# Minibinder variants against Veg protein

Target, Veg protein from the Terrabacteria group: MENEMPPANRVDLIREKLEELQGQRLRVRANMGRSRIVERTGVLVGAHPSLFIVEVEERRGRTARQSYQYVDVLTGTVELYNSDDGEKIFDFVIEE

Starting minibinder, 92 residues: SVKKFRKKVNKAMKEVFDAFEELLKNPSPIRKYNFVKFMMFKFFEISYFFFDEIIDHEDELEEEELKEAEELFEFFQDFIMPIIYLFDILLQ

Structure prediction before any mutation:
């Protein structure tokens, strides 16, 4: 299946929500491939037009910057949780 | 090893640079999305290697080797990441 871009207004809603959440600690669950589900915790430090950046907490006192695209949140490839209460920030695939 | 890490970073930088040049020749929303995805995967690979192969084994390294690897990782993040941001802004 070709990578289909979702309608801009749905991506805009996700970006706008994340702009409100800048500075918050998030848990990010990302499918990086069929066998690679990666979970990271970090602070949302940037919201750009089509991507956002989390400064993820790694180990031994170090962090790394990771970027993610809003369209992947829309499709469920990337799942975001509020780190404080564990609640999923976007509860459904918007196209469904 | 730090030598393997440097080789991976150099290879990743070349691949990113080549992909960016190809995108600029024939940009489109789909090609932009795929380029950003490619960049994200490369950053994951480099971060994964750095933490799993270097940081987890830092006690086995000379102080100068560890410093070199940390500086190389910082350079990768500070130099390459802005290409993604710039492209995101310019080619929406």
């Amino acid at each position: 299946m070709e990578n289909e871009m979702p309608p801009a207004n749905r991506v805009d809603l996700i970006r706008e929500k994340l702009e409100e959440l800048q500075g918050q600690r998030l848990r990010v669950r990302a499918n990086m491939g069929r066998s690679r589900i990666v979970e990271r915790t970090g602070v949302l430090v940037g919201a750009h037009p089509s991507l956002f950046i989390v400064e993820v907490e790694e180990r031994r006192g170090r962090t790394a910057r990771q970027s993610y695209q809003y369209v992947d949140v829309l499709t469920g490839t990337v799942e975001l949780y509020n780190s404080d209460d564990g609640e999923k920030i976007f509860d459904f695939v918007i196209e469904e | 090893s730090v030598k393997k890490f440097r080789k991976k970073v150099n290879k990743a930088m070349k691949e990113v640079f080549d992909a960016f040049e190809e995108l600029l020749k024939n940009p489109s929303p789909i090609r932009k999305y795929n380029f950003v995805k490619f960049m994200m995967f490369k950053f994951f690979e480099i971060s994964y290697f750095f933490f799993d192969e270097i940081i987890d084994h830092e006690d086995e390294l000379e102080e100068e080797e560890l410093k070199e690897a940390e500086e190389l990782f910082e350079f990768f993040q500070d130099f390459i990441m802005p290409i993604i941001y710039l492209f995101d802004i310019l080619l929406q």

The site lay mostly on the target's strands and loops, facing the binder's second and third helices. It covered target residues E58 to Q69 and extended to M32, R36, R40, the H48 to I53 region and a helix carrying V71 and D72. All structures and binding effects were computed, not measured. Each candidate was built on the running best, initially the starting design.

## Y48->D

After Y48->D, the binder was predicted to hold the target more tightly than the starting design did. On the binder's second helix, Y48 had made no lasting contact, whereas aspartate lay just within reach of target R36 and R40. The contact was light, but a negative charge plausibly suited these arginines. The edit was kept.

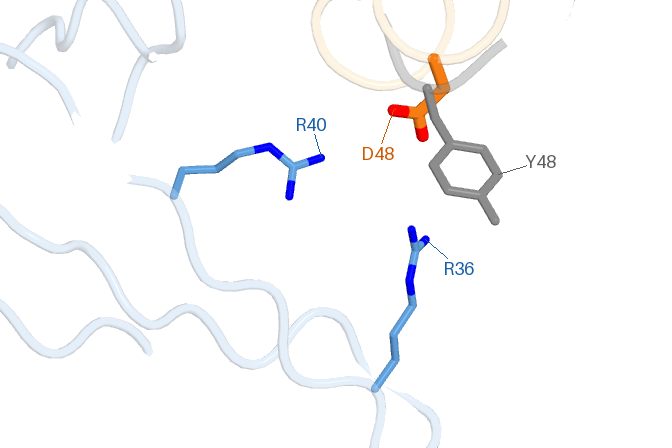
Y48->D beside target R36 and R40, with the old side chain gray, the new one orange and target residues blue. Here and below, any dashes link polar atoms that lie close in one sampled model; the discussion ignores those that don't recur across predictions.

## M40->Q

M40->Q probably left the binder binding more tightly, according to the prediction. In the running best, this second-helix methionine only grazed target S67. Glutamine hydrogen-bonded to that residue's backbone, suggesting that an amide could satisfy an exposed polar group on the strand. Binder K37 also gained a salt bridge to target D72. The edit was carried forward.

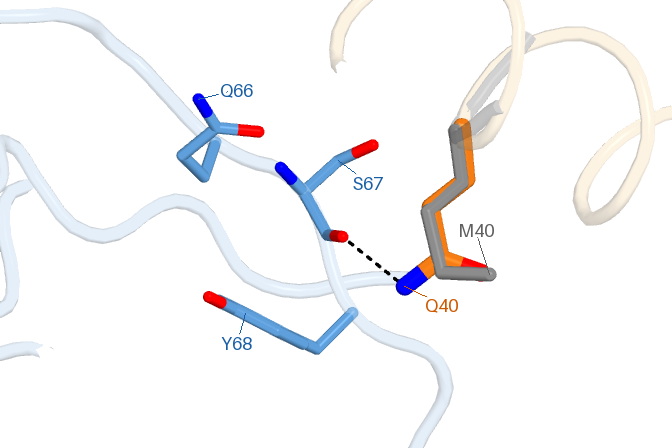
M40->Q with target Q66, S67 and Y68.

## I84->E

Of the running best and the I84->E candidate, the better predicted binder was the running best. From the third helix, isoleucine rested against target H48 and L51. Glutamate kept the L51 contact and hydrogen-bonded to target S67, but lost H48. Placing a charge beside a leucine may have cost more than the bond returned, and I84 stayed.

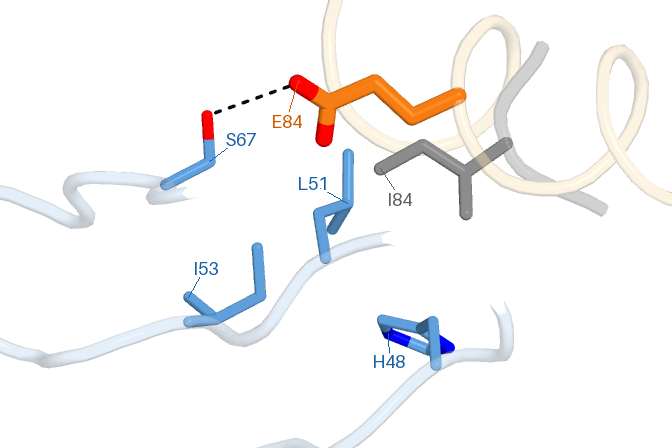
I84->E with target H48, L51, I53 and S67.

## F43->Q

With F43->Q engineered in, the target was expected to find the binder a tighter partner. The second-helix phenylalanine had only brushed target R65 and Q66, while glutamine hydrogen-bonded to both the backbone and side chain of target S67. Sitting a helical turn from binder Q40, it appeared to extend the same polar pairing with the strand. This candidate became the running best.

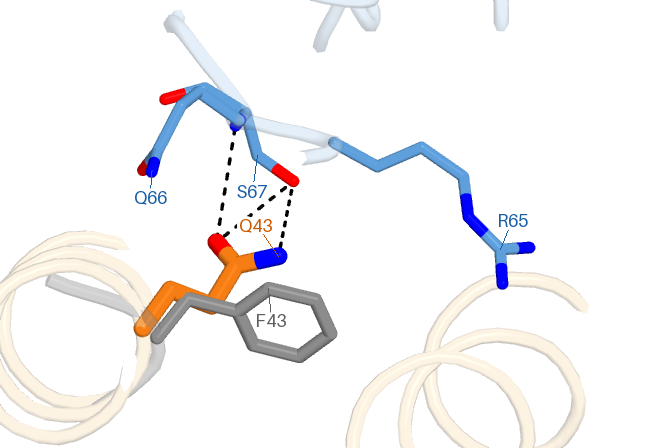
F43->Q with target R65, Q66 and S67.

## I84->N

After I84->N, the modelled hold on the target was looser than that of the running best. Isoleucine had touched target H48, L51 and I53; asparagine retained only L51 and added a hydrogen bond to target S67. Because a neutral amide also fell short, lost hydrophobic packing explained both edits at this position better than charge alone. The edit was dropped.

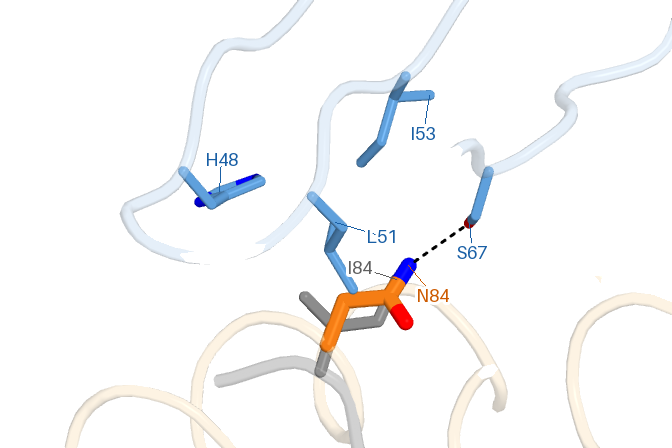
I84->N with target H48, L51, I53 and S67.

## Q77->L

Q77->L left the binder with weaker predicted binding. The third-helix glutamine had hydrogen-bonded to the backbone of target R65. Leucine lay against the same residue but could not make that bond, which probably left a backbone group unsatisfied. Q77 was retained.

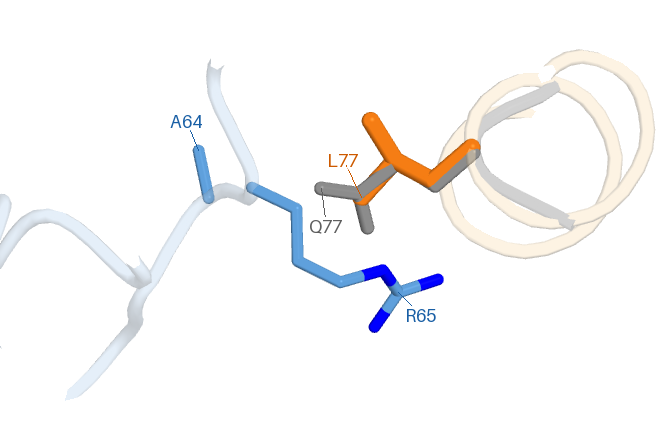
Q77->L with target A64 and R65.

## V36->L and I55->Y

Between the running best and the candidate carrying V36->L and I55->Y, the prediction favored the candidate. Both positions sat on the second helix. Leucine met target L51 and Q69, as valine had. Tyrosine kept isoleucine's contacts with target R60 and R62, reached R59 as well, and hydrogen-bonded to R60 through its own backbone. Binder E58 meanwhile lost its salt bridge to target R62.

Aromatic rings often lie favorably against arginines, which may have helped, but neither edit was tested alone. Both were kept.

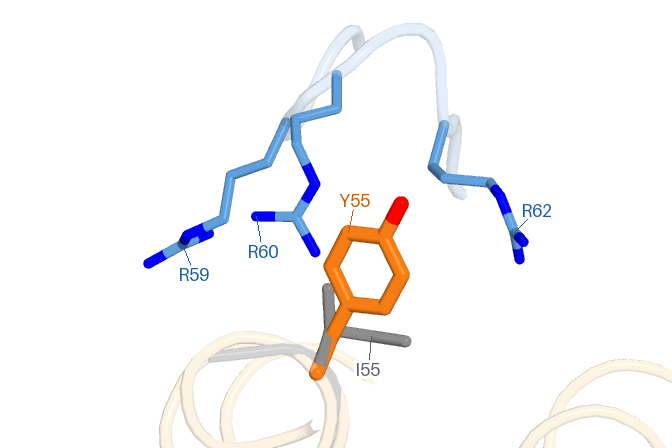
I55->Y with target R59, R60 and R62.

## D48->F and Y55->R

With D48->F and Y55->R built in, the binder was computed to be a looser partner. In the running best, D48 formed salt bridges with target R36 and R40; phenylalanine found no stable contact. Arginine at binder position 55 gave up target R59 and R60 and brought its positive charge close to R62. Either edit could have hurt on this basic surface, and neither was kept.

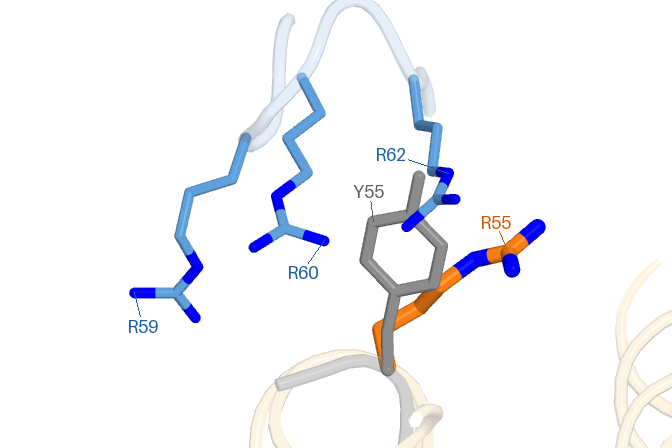
Y55->R with target R59, R60 and R62.

## L36->S

After L36->S, the binder was predicted to grip more loosely than the running best. Leucine had spanned target L51 and Q69. Serine stayed against Q69 and hydrogen-bonded to it, but no longer reached L51. As at binder position 84, a new polar bond seemed a poor exchange for nonpolar contact, and L36 stayed.

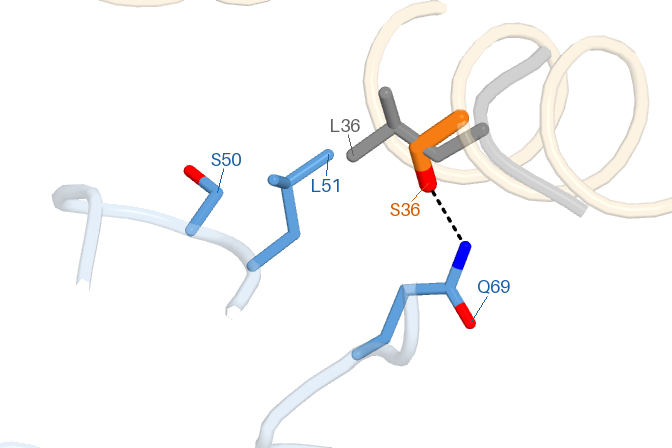
L36->S with target S50, L51 and Q69.

## Y55->W

Y55->W probably left binding about as tight as before, by the prediction. Like tyrosine, tryptophan lay against target R60 and R62 and bonded to R60 through its backbone. Packing against target R59 gave way to a hydrogen bond with that residue's backbone. Either ring apparently suited these arginines, and the running best kept Y55.

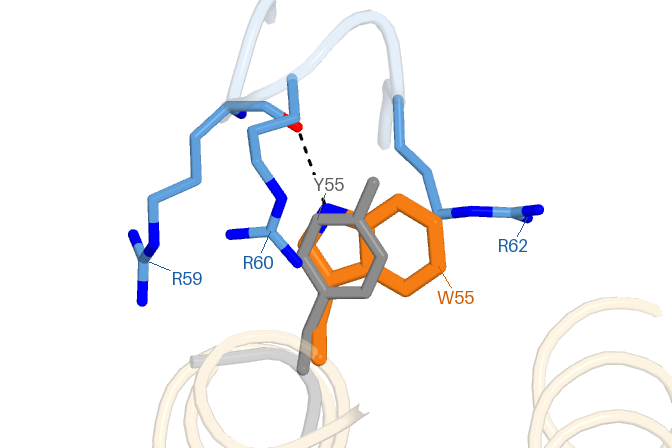
Y55->W with target R59, R60 and R62.

## Q43->Y

Of the running best and the Q43->Y candidate, the running best was by far the better predicted binder. Tyrosine leaned on target A64 and Q66 but lost glutamine's hydrogen bonds to S67. Nearby, binder Q40 lost its backbone bond to target Q66, and binder F44 lost contact with target Y68. The bulky ring may therefore have disturbed the fit along the strand. The edit was discarded.

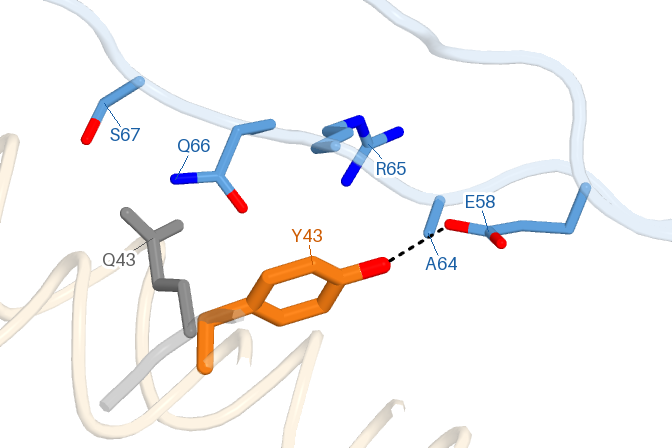
Q43->Y with target A64, R65, Q66 and S67.

## F51->R

Once F51->R was introduced, the target was expected to find the binder a looser partner. The second-helix phenylalanine had nestled against target E58, R59 and R62. Arginine formed a salt bridge with target E58 but also approached the like charge of target R40, and binder D52 lost its bridge to target R59. Repulsion and lost packing likely outweighed the new pairing, and F51 stayed.

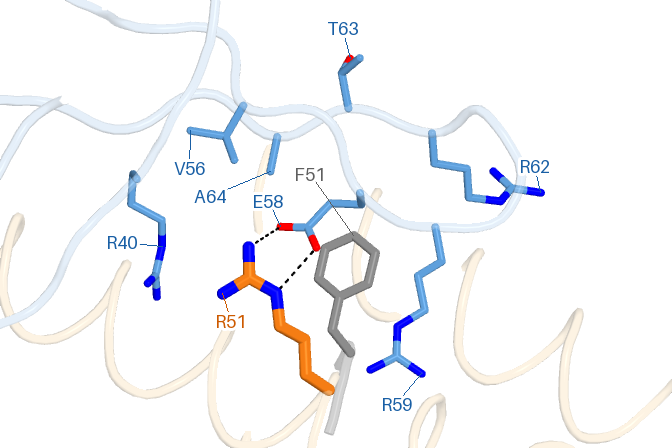
F51->R with target R40, E58, R59 and R62.

## F41->I

After F41->I, the binder held on about as tightly as the running best in the prediction. The second-helix ring had rested on target M32, which isoleucine scarcely reached. That contact seemed to contribute little. The running best was unchanged.

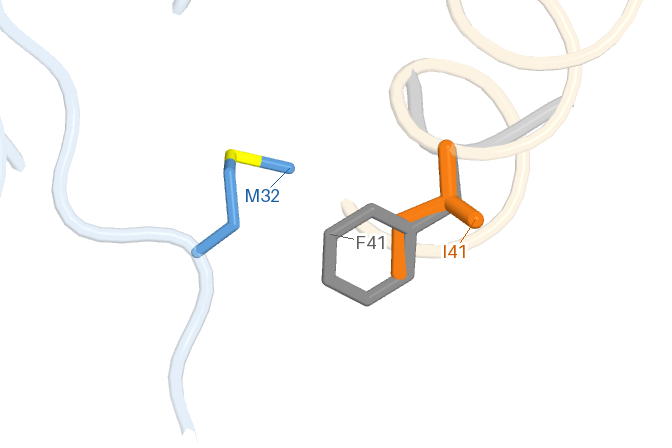
F41->I with target M32.

## Q43->Y and F51->R

Together, Q43->Y and F51->R left predicted binding far weaker. Tyrosine touched target Q66 without replacing the bonds to S67, while arginine again paired with target E58 close to the positive R40. Each edit had been unfavorable alone, and there was no sign that one compensated for the other. The pair was dropped.

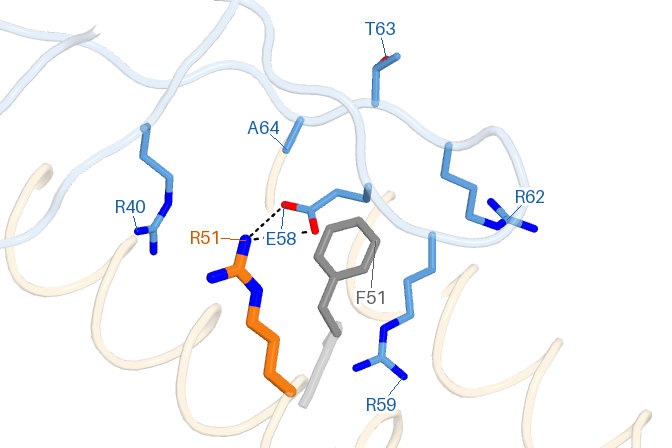
F51->R with target R40, E58, R59, R62 and A64.

## E58->W

Between the running best and the E58->W candidate, neither was the clearly better predicted binder. The binder's own E58, on the second helix, had formed a salt bridge with target R60, which tryptophan only skimmed. The bridge may have been worth little, or a new hydrogen bond from binder Y55 to target R62 may have offset its loss. The edit was not kept.

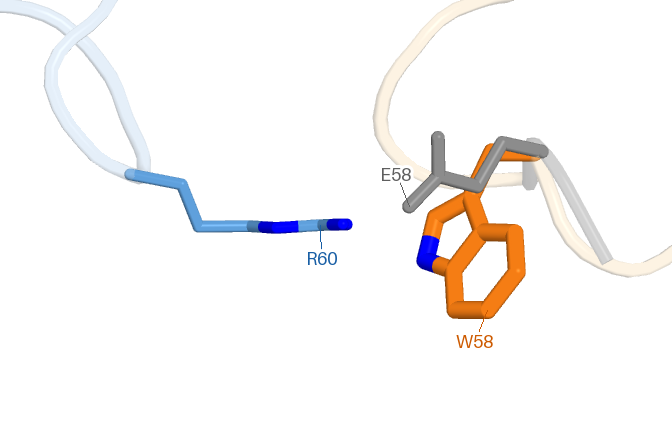
Binder E58->W with target R60.

## F51->N

With F51->N in place, the binder was modelled as a looser partner. Asparagine hydrogen-bonded to target E58 and touched R59 but lost R62, and the salt bridge from binder D52 to target R59 again disappeared. Since asparagine is neutral, the result pointed to the loss of the ring's broad surface. F51 was retained.

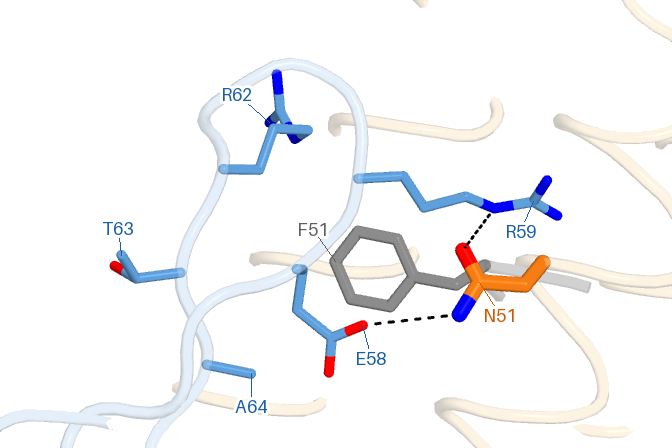
F51->N with target E58, R59 and R62.

## M81->D

After M81->D, the predicted hold was about the same as that of the running best. The third-helix methionine had contacted target I53, whereas aspartate made only glancing contact with target R65. Some packing against target L51 and H48 was lost elsewhere too, so the contacts did not readily explain the tolerance. M81 stayed.

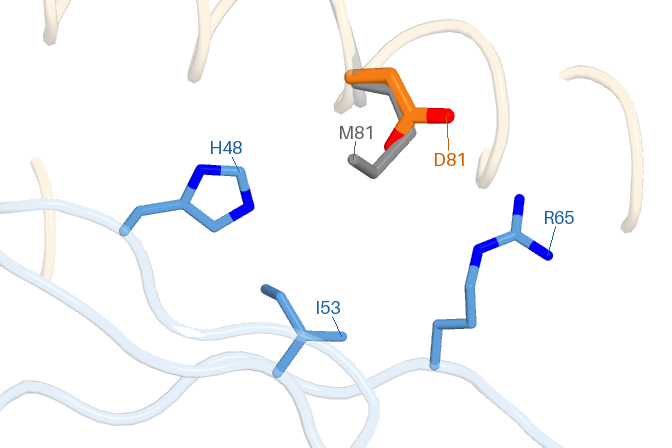
M81->D with target H48, I53 and R65.

## F51->K

F51->K probably left the binder binding less tightly, as computed. Lysine hardly reached target R59 and lost the ring's contacts with target E58 and R62. As with arginine and asparagine, binder D52 lost its salt bridge, suggesting that phenylalanine both supplied packing and helped position target R59. The edit was dropped.

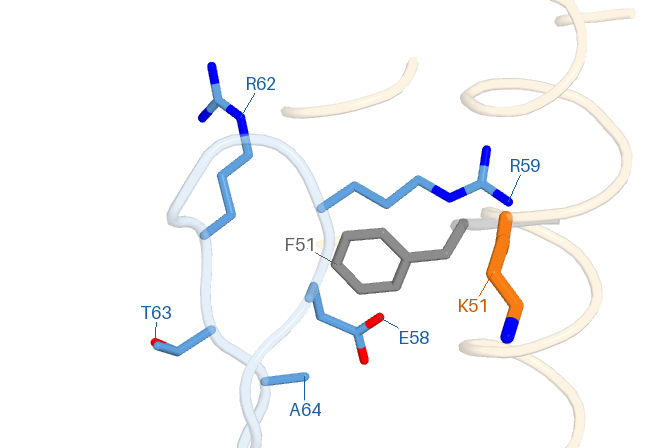
F51->K with target E58, R59 and R62.

## The best design

The best design overall carried V36->L, M40->Q, F43->Q, Y48->D and I55->Y. It was predicted to bind far better than the start, and its interface was modelled with confidence.

Final sequence: SVKKFRKKVNKAMKEVFDAFEELLKNPSPIRKYNFLKFMQFKQFEISDFFFDEIYDHEDELEEEELKEAEELFEFFQDFIMPIIYLFDILLQ

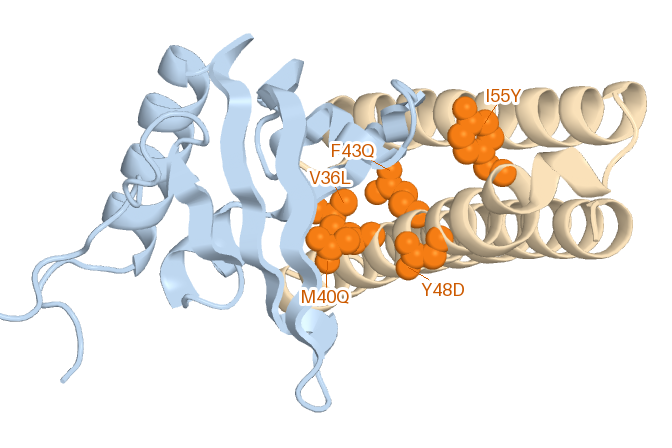
The final complex, with the target pale blue, the binder pale orange and side chains that differ from the start as orange spheres.

## What the target wanted from a binder

Along target R65 to S67, the predictions favored glutamines at binder positions 40, 43 and 77, each hydrogen-bonding to the strand's backbone. Nonpolar or aromatic residues fared worse there, markedly so for tyrosine at 43.

Around the target's arginines, they favored aspartate at binder position 48, phenylalanine at 51, and tyrosine or tryptophan at 55, although the gain with tyrosine was never separated from V36->L. Positive charge at 51 was best avoided, as was a small amide, and the paired edit suggested similar caution about arginine at 55.

Near target L51, the predictions preferred hydrophobic side chains, with leucine at binder position 36 and isoleucine at 84. Polar replacements lost ground even when they added a hydrogen bond. Binder positions 41, 58 and 81 each tolerated the one replacement tried and appeared less critical.